A binder at this site on an Actinomycetota phosphoserine phosphatase faces a mixed surface, largely helical, where acidic side chains lie among aliphatic ones and a tyrosine. It has to cover nonpolar groups without stranding charges away from water or a hydrogen-bonding partner. The binder here is a nanobody, numbered sequentially along its chain, as is the target. All structures and binding effects described are computed predictions, not measurements.

Target sequence: MLVEGADLDKLQASVMDVAAQEEIDVAIQPHDLSRRSSRLVVLDVDSTLIRNEVIDLLGAEAGHRDAVAYLTERAMLGEIDYVDALKERVALLKGAKEDIIERAISKMILTAGGRTFIRTLKRLGYKVAIISGGFAPFTDHLARELDLDHAYSNTLQVVDGVLTGEVEGEIIDADRKATLLEDIALREGIPLEQTVAIGDGANDLPMLKKAGLGIAFNAKPALREAADTALNVPYLDAILFMLGVSREEVEAADALDTNFQ

Starting nanobody: QVQLQESGGGLVQAGGSLRLSCAVSGSFRSILVMDWYRQAPGKQRELVASLLSSGNAIYADSVKGRFTITRDNAKNTVYLQMNSLKPEDTAVYYCHAFLRGSDSDDRAESYWGQGTQVTVSS

The predicted pose of the binder on its target:
């Protein structure tokens, strides 16, 4: 949704054009979900909340841009196992000074409408969480910037200010994302039927299936076919329309954002 | 100009072994990734094995434990040792390198060999 003055009729028309072209199910809100009201939204980070892949940003700062991006592409196409590809991309960072992390964070670009999307949800009393196959410094930054309720990600190992090329602990794979969504819902006292999950990649599918409503956002064809619904537009806040959020509610959130700038 | 030359393909009975070689020649600055792909008739080209600049190797599930990718840095040559071959391994095998050529300042590009036929008879 183009919140700051976008005509809802124009947005609906644009969404319907995309739906017709992509064979996607465009639902404002499923009847059952509407009756129970969504209360938790969980987003993937890379290529969903932000326009970037965090590992690619790190790779660029470490002087390994091409190799990391190549492996990222192979993993997204399913040619390489996700966990193996993650480990190998992180291994390429071995020896880099940790200051590449802050430089990479400075290069993150929020998806258009992302700030409006989060602010509107929080004003309406939603809990908002991110679960990322990326890394804690990035998700911590986003959580502070957007006042998120929960953030989960992998941990890059740093020793004496240098990246070791290792990931600490258990890696967040597709099944782990689904488990984490369920854990967040339990801790918040929110039934799964009242959860929404949003992602773009194959590693999000179990999470999208676990949620009461799974939305594929600018996703690969396989995920679009398997998700409850899909949206292929450049604006993340278009999802508010699918959740039944009125134009007036979105405009009120924008007015508050402007006053706090 | 960069060239990739495969060798070592051929006909082998099921359960047998072959070793493919791919030599990279020409003018280049750095090799980032060296791979083997294969394409069976009527199928899409698929990744078989990757040898990364880290020294680690990644394998397709269908070949894990049977195939081994290695590299001789002095010769700029990558090898694919294929053991316990199955009829399903029959395909044209392509060497691929992701590398920076001498005339490419900041960008790596893909280079492909011509392919070598591997046929596994039952």
């Amino acid at each position: 949704m183009l919140v700051e003055g976008a005509d809802l009729d124009k947005l609906q028309a644009s969404v319907m054009d995309v739906a017709a072209q992509e064979e996607i199910d465009v639902a404002i809100q499923p009847h059952d979900l509407s009756r129970r009201s969504s209360r938790l939204v969980v987003l993937d980070v890379d290529s969903t909340l932000i326009r970037n892949e965090v590992i690619d940003l790190l790779g660029a700062e470490a002087g390994h841009r091409d190799a990391v991006a190549y492996l990222t592409e192979r993993a997204m196409l399913g040619e390489i196992d996700y966990v193996d590809a993650l480990k190998e991309r992180v291994a390429l960072l071995k020896g880099a000074k940790e200051d590449i992390i802050e430089r990479a964070i400075s290069k993150m670009i929020l998806t258009a409408g992302g700030r409006t999307f989060i602010r509107t949800l929080k004003r309406l009393g939603y809990k908002v969480a991110i679960i990322s196959g990326g890394f804690a410094p990035f998700t911590d930054h986003l959580a502070r910037e957007l006042d998120l309720d929960h953030a989960y990600s992998n941990t890059l190992q740093v020793v004496d200010g240098v990246l070791t090329g290792e990931v600490e602990g258990e890696i967040i794979d597709a099944d782990r994302k689904a488990t984490l969504l369920e854990d967040i819902a339990l801790r918040e006292g929110i039934p799964l039927e009242q959860t929404v999950a949003i992602g773009d990649g194959a590693n999000d599918l179990p999470m999208l299936k676990k949620a009461g409503l799974g939305i594929a956002f600018n996703a690969k064809p396989a995920l679009r076919e398997a998700a409850d619904t899909a949206l292929n537009v450049p604006y993340l806040d278009a999802i508010l329309f699918m959740l039944g959020v009125s134009r007036e509610e979105v405009e009120a959130a924008d007015a508050l954002d402007t006053n706090f700038q | 100009q960069v060239q990739l030359q495969e060798s070592g393909g051929g006909l082998v009975q099921a359960g047998g072994s072959l070793r493919l070689s791919c030599a990279v020649s020409g003018s280049f600055r750095s090799i980032l990734v060296m791979d083997w792909y294969r394409q069976a008739p009527g199928k899409q080209r698929e990744l078989v094995a990757s040898l990364l600049s880290s020294g680690n190797a990644i394998y397709a599930d269908s070949v894990k434990g049977r195939f081994t990718i290695t590299r001789d840095n002095a010769k700029n040559t990558v090898y694919l040792q294929m053991n316990s071959l199955k009829p399903e391994d029959t395909a044209v095998y392509y060497c691929h390198a992701f590398l920076r050529g001498s005339d490419s300042d900041d960008r790596a590009e893909s280079y492909w060999g011509q392919g070598t036929q591997v046929t596994v008879s039952s």

At the start, binder Val33, Asp35, Tyr37, His96 and Phe98 surround target Tyr70. In CDR2, Leu52, Ser54, Asn56 and Ile58 meet target Glu88, while in CDR3, Arg100 and Ala108 reach target Asp66.

## Mutant 1: N56A, F98D

This mutant is predicted to bind more weakly than the starting design, and it cannot be placed reliably on the target. Ala56 cannot make the hydrogen bond that Asn56 made to target Glu88. Phe98 lay against target Asp66 and Tyr70, so an aspartate there may bring charge repulsion as well as lost packing.

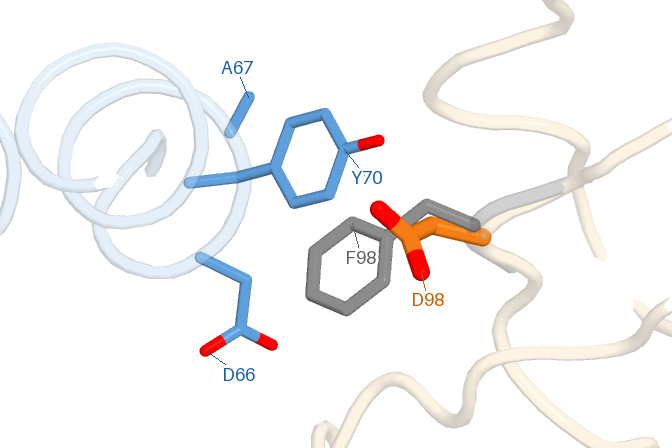
F98D is overlaid on the earlier pose near target Asp66, Ala67 and Tyr70, with the old side chain gray, the new one orange and target residues blue. Throughout, dashed lines are the polar contacts of just the one model drawn; the discussion ignores those that don't recur across predictions.

## Mutant 2: V33I, I58L

Together these swaps are predicted to be helpful. The larger Ile33 keeps target Tyr70 and also reaches Leu71, plausibly improving nonpolar coverage. Leu58 holds target Ile80 but gives up Glu88. Elsewhere, binder Phe98 gains target Ala67, and Ala108 stops packing against Asp66. This mutant becomes the running best.

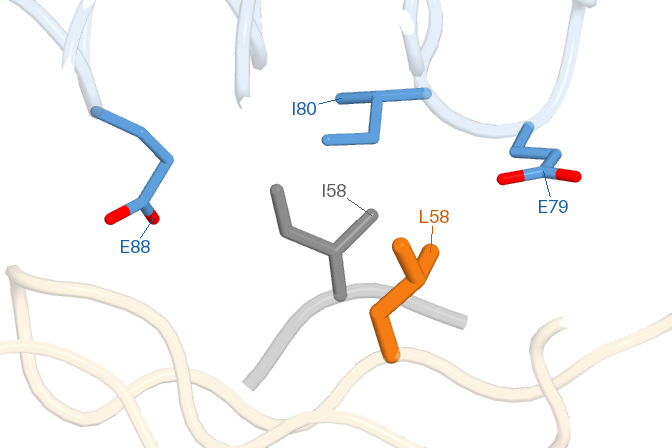
I58L is shown with target Glu79, Ile80 and Glu88.

## Mutant 3: D35I, L58Y

Predicted binding is much weaker, with no dependable model of the complex. Asp35 touched and hydrogen-bonded to target Tyr70, a bond isoleucine cannot form. Tyr58 puts a bulky ring where leucine met target Ile80. Either swap could be responsible, and neither is kept.

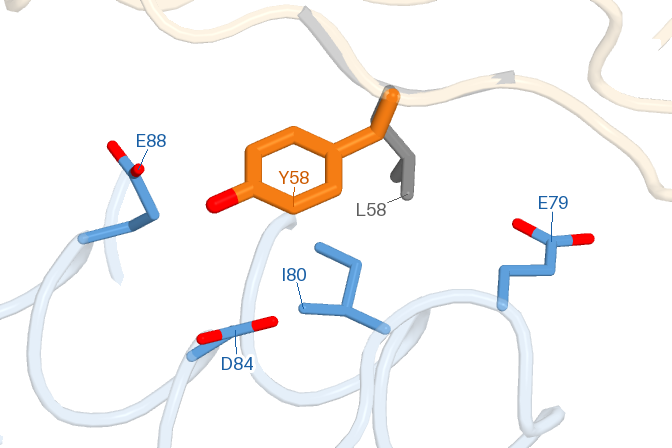
L58Y is overlaid on the earlier pose beside target Glu79, Ile80, Asp84 and Glu88.

## Mutant 4: L32I, S53T

The pair is predicted to be harmless, leaving binding about the same. Ile32 touches target Ala67 in place of His64 and Leu92. Thr53 keeps a hydrogen bond to target Glu88 and contact with Leu92, but loses the backbone-mediated bonds Ser53 had with Glu88. These conservative swaps appear tolerated, but the running best stays as it is.

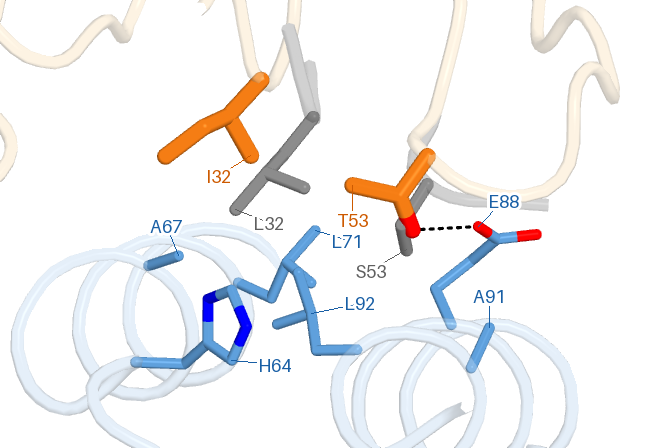
S53T and L32I appear with target His64, Ala67, Leu71, Glu88, Ala91 and Leu92.

## Mutant 5: D35M, L52W, S53G, A108I

This mutant is predicted to bind far more weakly, and its position on the target is uncertain. Met35 removes the carboxylate that bonded to target Tyr70. Beside target Glu88, Trp52 adds bulk where leucine packed, and Gly53 removes a hydrogen-bonding hydroxyl. Ile108 enlarges a residue whose backbone bonded to target Gly63. The four effects cannot be separated, and all four swaps are dropped.

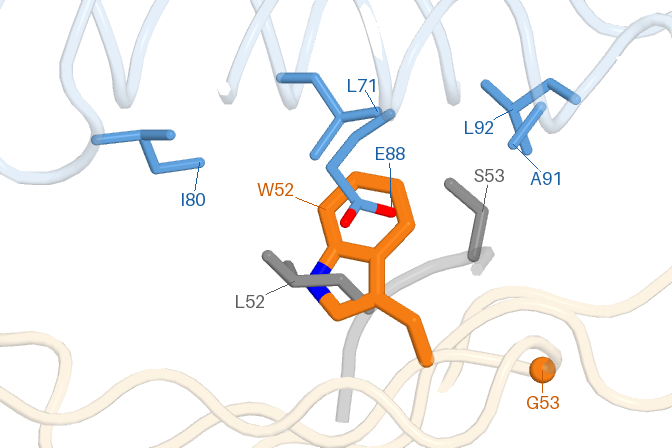
L52W and S53G are overlaid on the earlier pose among target Leu71, Ile80, Glu88, Ala91 and Leu92.

## Mutant 6: D35Y, S54K

The swaps are predicted to be very harmful and are discarded; no trustworthy pose emerges. Tyr35 can hydrogen-bond, but may be too large for the space Asp35 occupied beside target Tyr70. Lys54 could in principle pair with target Glu88, yet its long chain may not reproduce the close hydrogen bonding of Ser54.

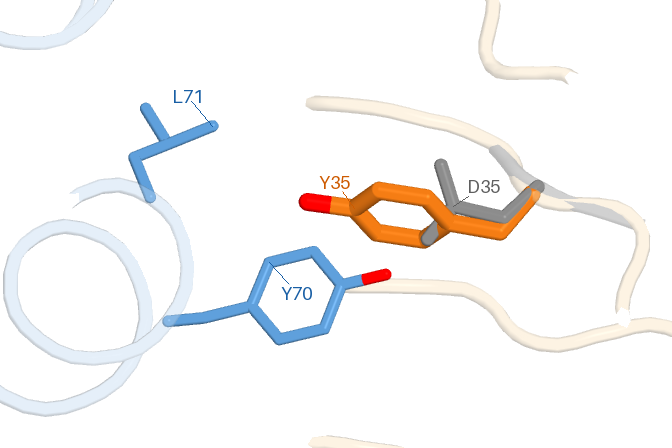
D35Y is overlaid on the earlier pose next to target Tyr70 and Leu71.

## Mutant 7: D35Q, L52Y

Much weaker binding is predicted, without a reliable placement, so the running best stands. Gln35 remains polar but is longer than aspartate and uncharged, which may spoil the bond to target Tyr70. Tyr52 may crowd target Glu88, where leucine rested. Every replacement of Asp35 so far accompanies a large predicted loss, though always alongside other swaps.

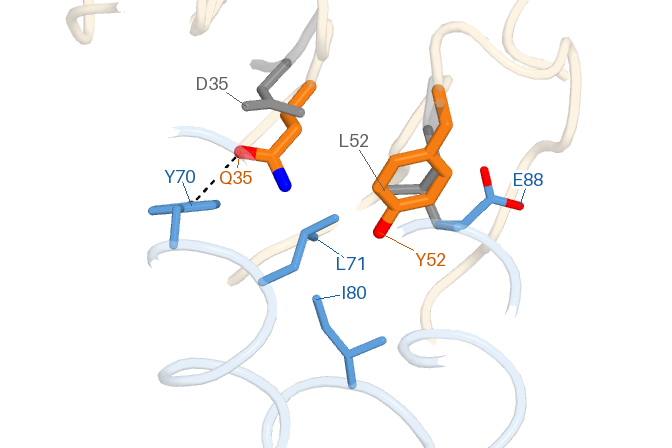
L52Y and D35Q are shown with target Tyr70, Leu71, Ile80 and Glu88.

## Mutant 8: I33V, S54P, R100G, R107P

This set is predicted to be strongly harmful, leaving the complex poorly defined. Val33 shortens a side chain that spanned target Tyr70 and Leu71. Pro54 lacks the hydroxyl and backbone NH that serine offered target Glu88, and Gly100 has no side chain to bond with target His64. Arg107 only grazed target Gly63, but proline could reshape CDR3. None of the swaps carries forward.

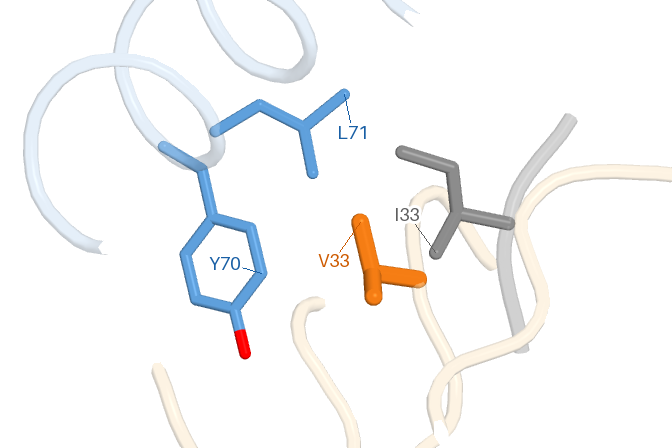
I33V is shown beside target Tyr70 and Leu71.

## Mutant 9: N56G, F98L

This mutant is predicted to bind much more tightly and becomes the running best. Gly56 gives up the hydrogen bond to target Glu88, and Leu98 keeps only Tyr70 of the target residues Phe98 touched. However, binder Ile33 gains target Ala67, Leu52 gains Leu92, and Leu58 gains Ala85. Smaller side chains may let the surfaces settle closer. Mutant 1 also shrank both positions, so size is not the whole explanation: keeping position 98 nonpolar, or glycine's backbone freedom at 56, may matter.

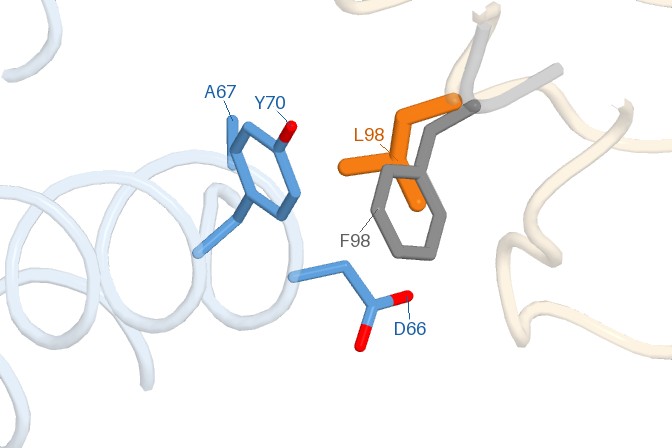
F98L is shown with target Asp66, Ala67 and Tyr70, the old binder overlaid on the new pose.

## Mutant 10: L32E, S54T, S104D, S110H

Tighter binding is predicted, and all four swaps carry forward. Leu32 only skimmed target Asp66 and Ala67, whereas Glu32 hydrogen-bonds to His64 and rests against Ala67. Ser54 had come to make little contact; Thr54, with its extra methyl, packs against target Ala91 and Leu92. His110 adds contact with target Tyr70, while Asp104 has no consistent partner.

Binder Arg100 gains a bond to the backbone of target Gly63, Leu98 trades Tyr70 for Ala67, and His96 loses its hydrogen bond to Tyr70. Binder Asp61 also no longer lies near the like-charged target Asp81. No single swap can be credited.

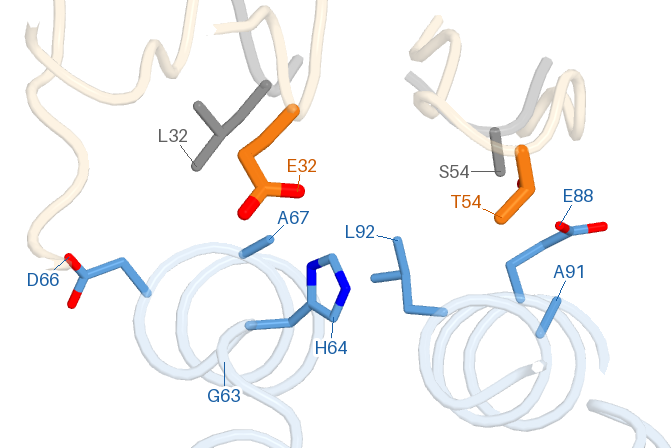
L32E and S54T appear with target Gly63, His64, Asp66, Ala67, Glu88, Ala91 and Leu92.

## Mutant 11: A57G, H110L

The pair is predicted to be very harmful and is not retained. Leu110 still touches target Tyr70, as histidine did, and Gly57 loses only a glancing contact with Glu88. Binder Glu32 no longer packs against target Ala67, nor Leu58 against Ala85. These modest changes do not readily explain so large a decline.

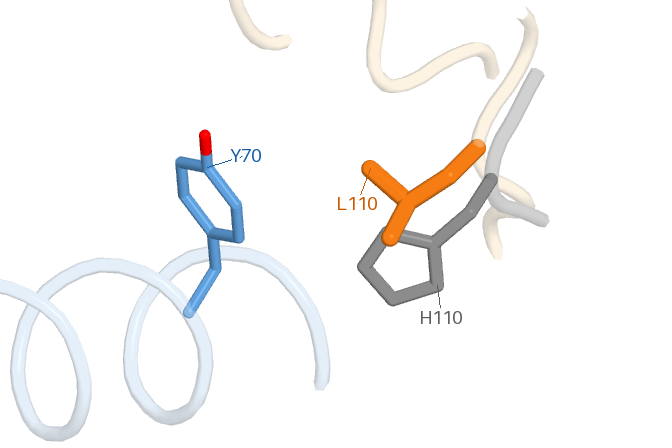
H110L is shown next to target Tyr70.

## Mutant 12: T54Y, L58W

This mutant is predicted to bind far more weakly, so it is set aside. Tyr54 leaves target Ala91 and Leu92 for His64. Trp58 keeps target Ile80 and Asp84, adding a hydrogen bond to the latter, but loses Ala85 and Glu88. Binder Asp35 and Ser50 gain polar links to target Arg74, and Tyr37 to Glu79. Meanwhile Asp35 loses packing with target Tyr70, Leu47 with Glu79, and Leu52 with Leu71. The rings seem to shift the interface, at a cost the new bonds do not repay.

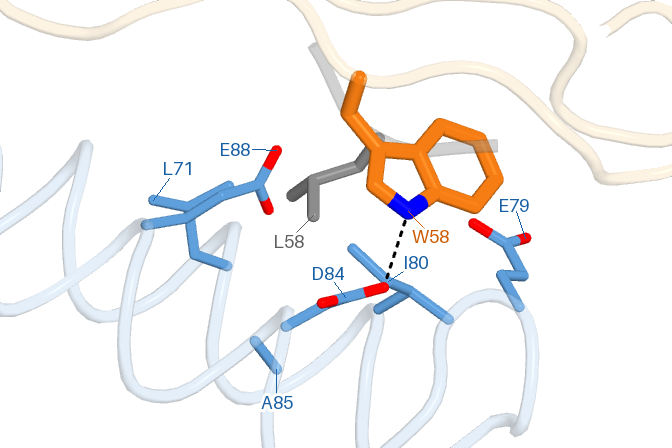
L58W is shown among target Leu71, Glu79, Ile80, Asp84, Ala85 and Glu88.

## Mutant 13: L52T, T54S, L58W, R100L

Predicted binding falls far below that of the running best, which is retained. Thr52 and Ser54 make only faint contact along the target helix carrying Glu88, Ala91 and Leu92, and Leu100 loses the bond to target Gly63. Trp58 sits as in mutant 12, and binder Asp35 again exchanges packing on Tyr70 for a salt bridge to Arg74, suggesting that the tryptophan drives this shift. Binder Leu98 trades target Asp66 for Tyr70, and binder Lys64 loses its salt bridge to Asp84.

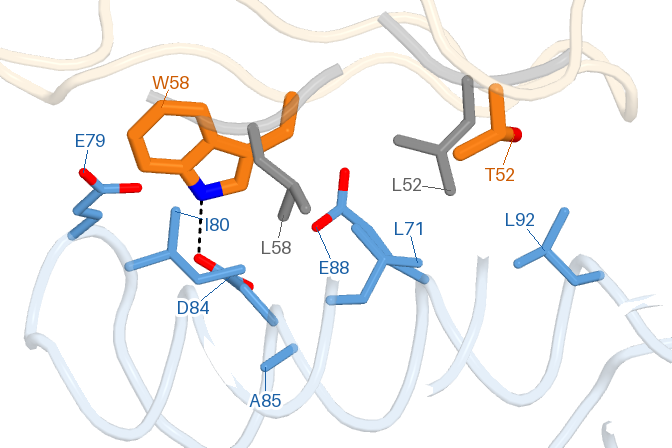
L58W and L52T appear with target Leu71, Glu79, Ile80, Asp84, Ala85, Glu88 and Leu92.

## Mutant 14: L58I, H96V, R100K, A108I

These swaps are predicted to be harmful and are not adopted. Ile58 misses target Ala85, and Val96 loses the contact histidine made with Tyr70. Lys100 and Ile108 preserve their predecessors' contacts with target Gly63 and Asp66, respectively. Binder Glu32 loses packing with target Ala67, and Leu98 leaves Asp66 and Ala67 for Tyr70. Thinner packing is a plausible cause.

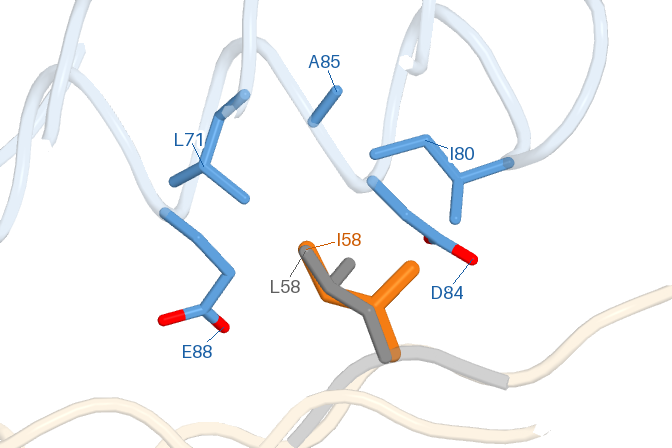
L58I is shown with target Leu71, Ile80, Asp84, Ala85 and Glu88.

## The final design and the site's preferences

Mutant 10 is the best overall, with a confidently modelled interface and much tighter predicted binding than the start. It carries L32E, V33I, S54T, N56G, I58L, F98L, S104D and S110H.

Final nanobody: QVQLQESGGGLVQAGGSLRLSCAVSGSFRSIEIMDWYRQAPGKQRELVASLLSTGGALYADSVKGRFTITRDNAKNTVYLQMNSLKPEDTAVYYCHALLRGSDDDDRAEHYWGQGTQVTVSS

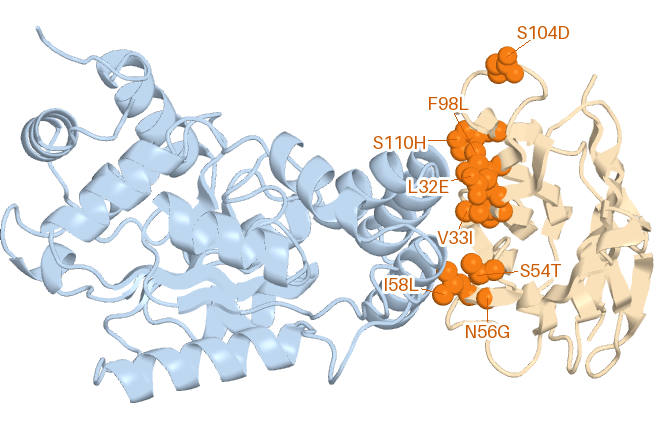
The final complex shows the target in pale blue and the binder in pale orange, with side chains that differ from the start as orange spheres.

Because swaps always came in groups, preferences at single positions are inferences. The predictions favor enclosing target Tyr70 with hydrogen bonds from binder Asp35 and Tyr37 and packing from Ile33, His96 and His110. They favor medium-sized aliphatic side chains alongside: Leu52 over target Leu71, Glu88 and Leu92, Leu58 over Ile80 and Ala85, and Leu98 near Ala67. Small residues suit positions 54 and 56, with threonine covering target Ala91 and Leu92 and glycine leaving room. Polar partners complete the interface, as binder Glu32, Arg100 and Lys64 meet target His64, Gly63 and Asp84, respectively.

The predictions argue against replacing Asp35, placing aromatic rings at 52, 54 or 58, or putting an acid at 98 beside target Asp66. Overall, they favor close packing around the existing Tyr70 anchor over extra polar bonds gained at the expense of fit.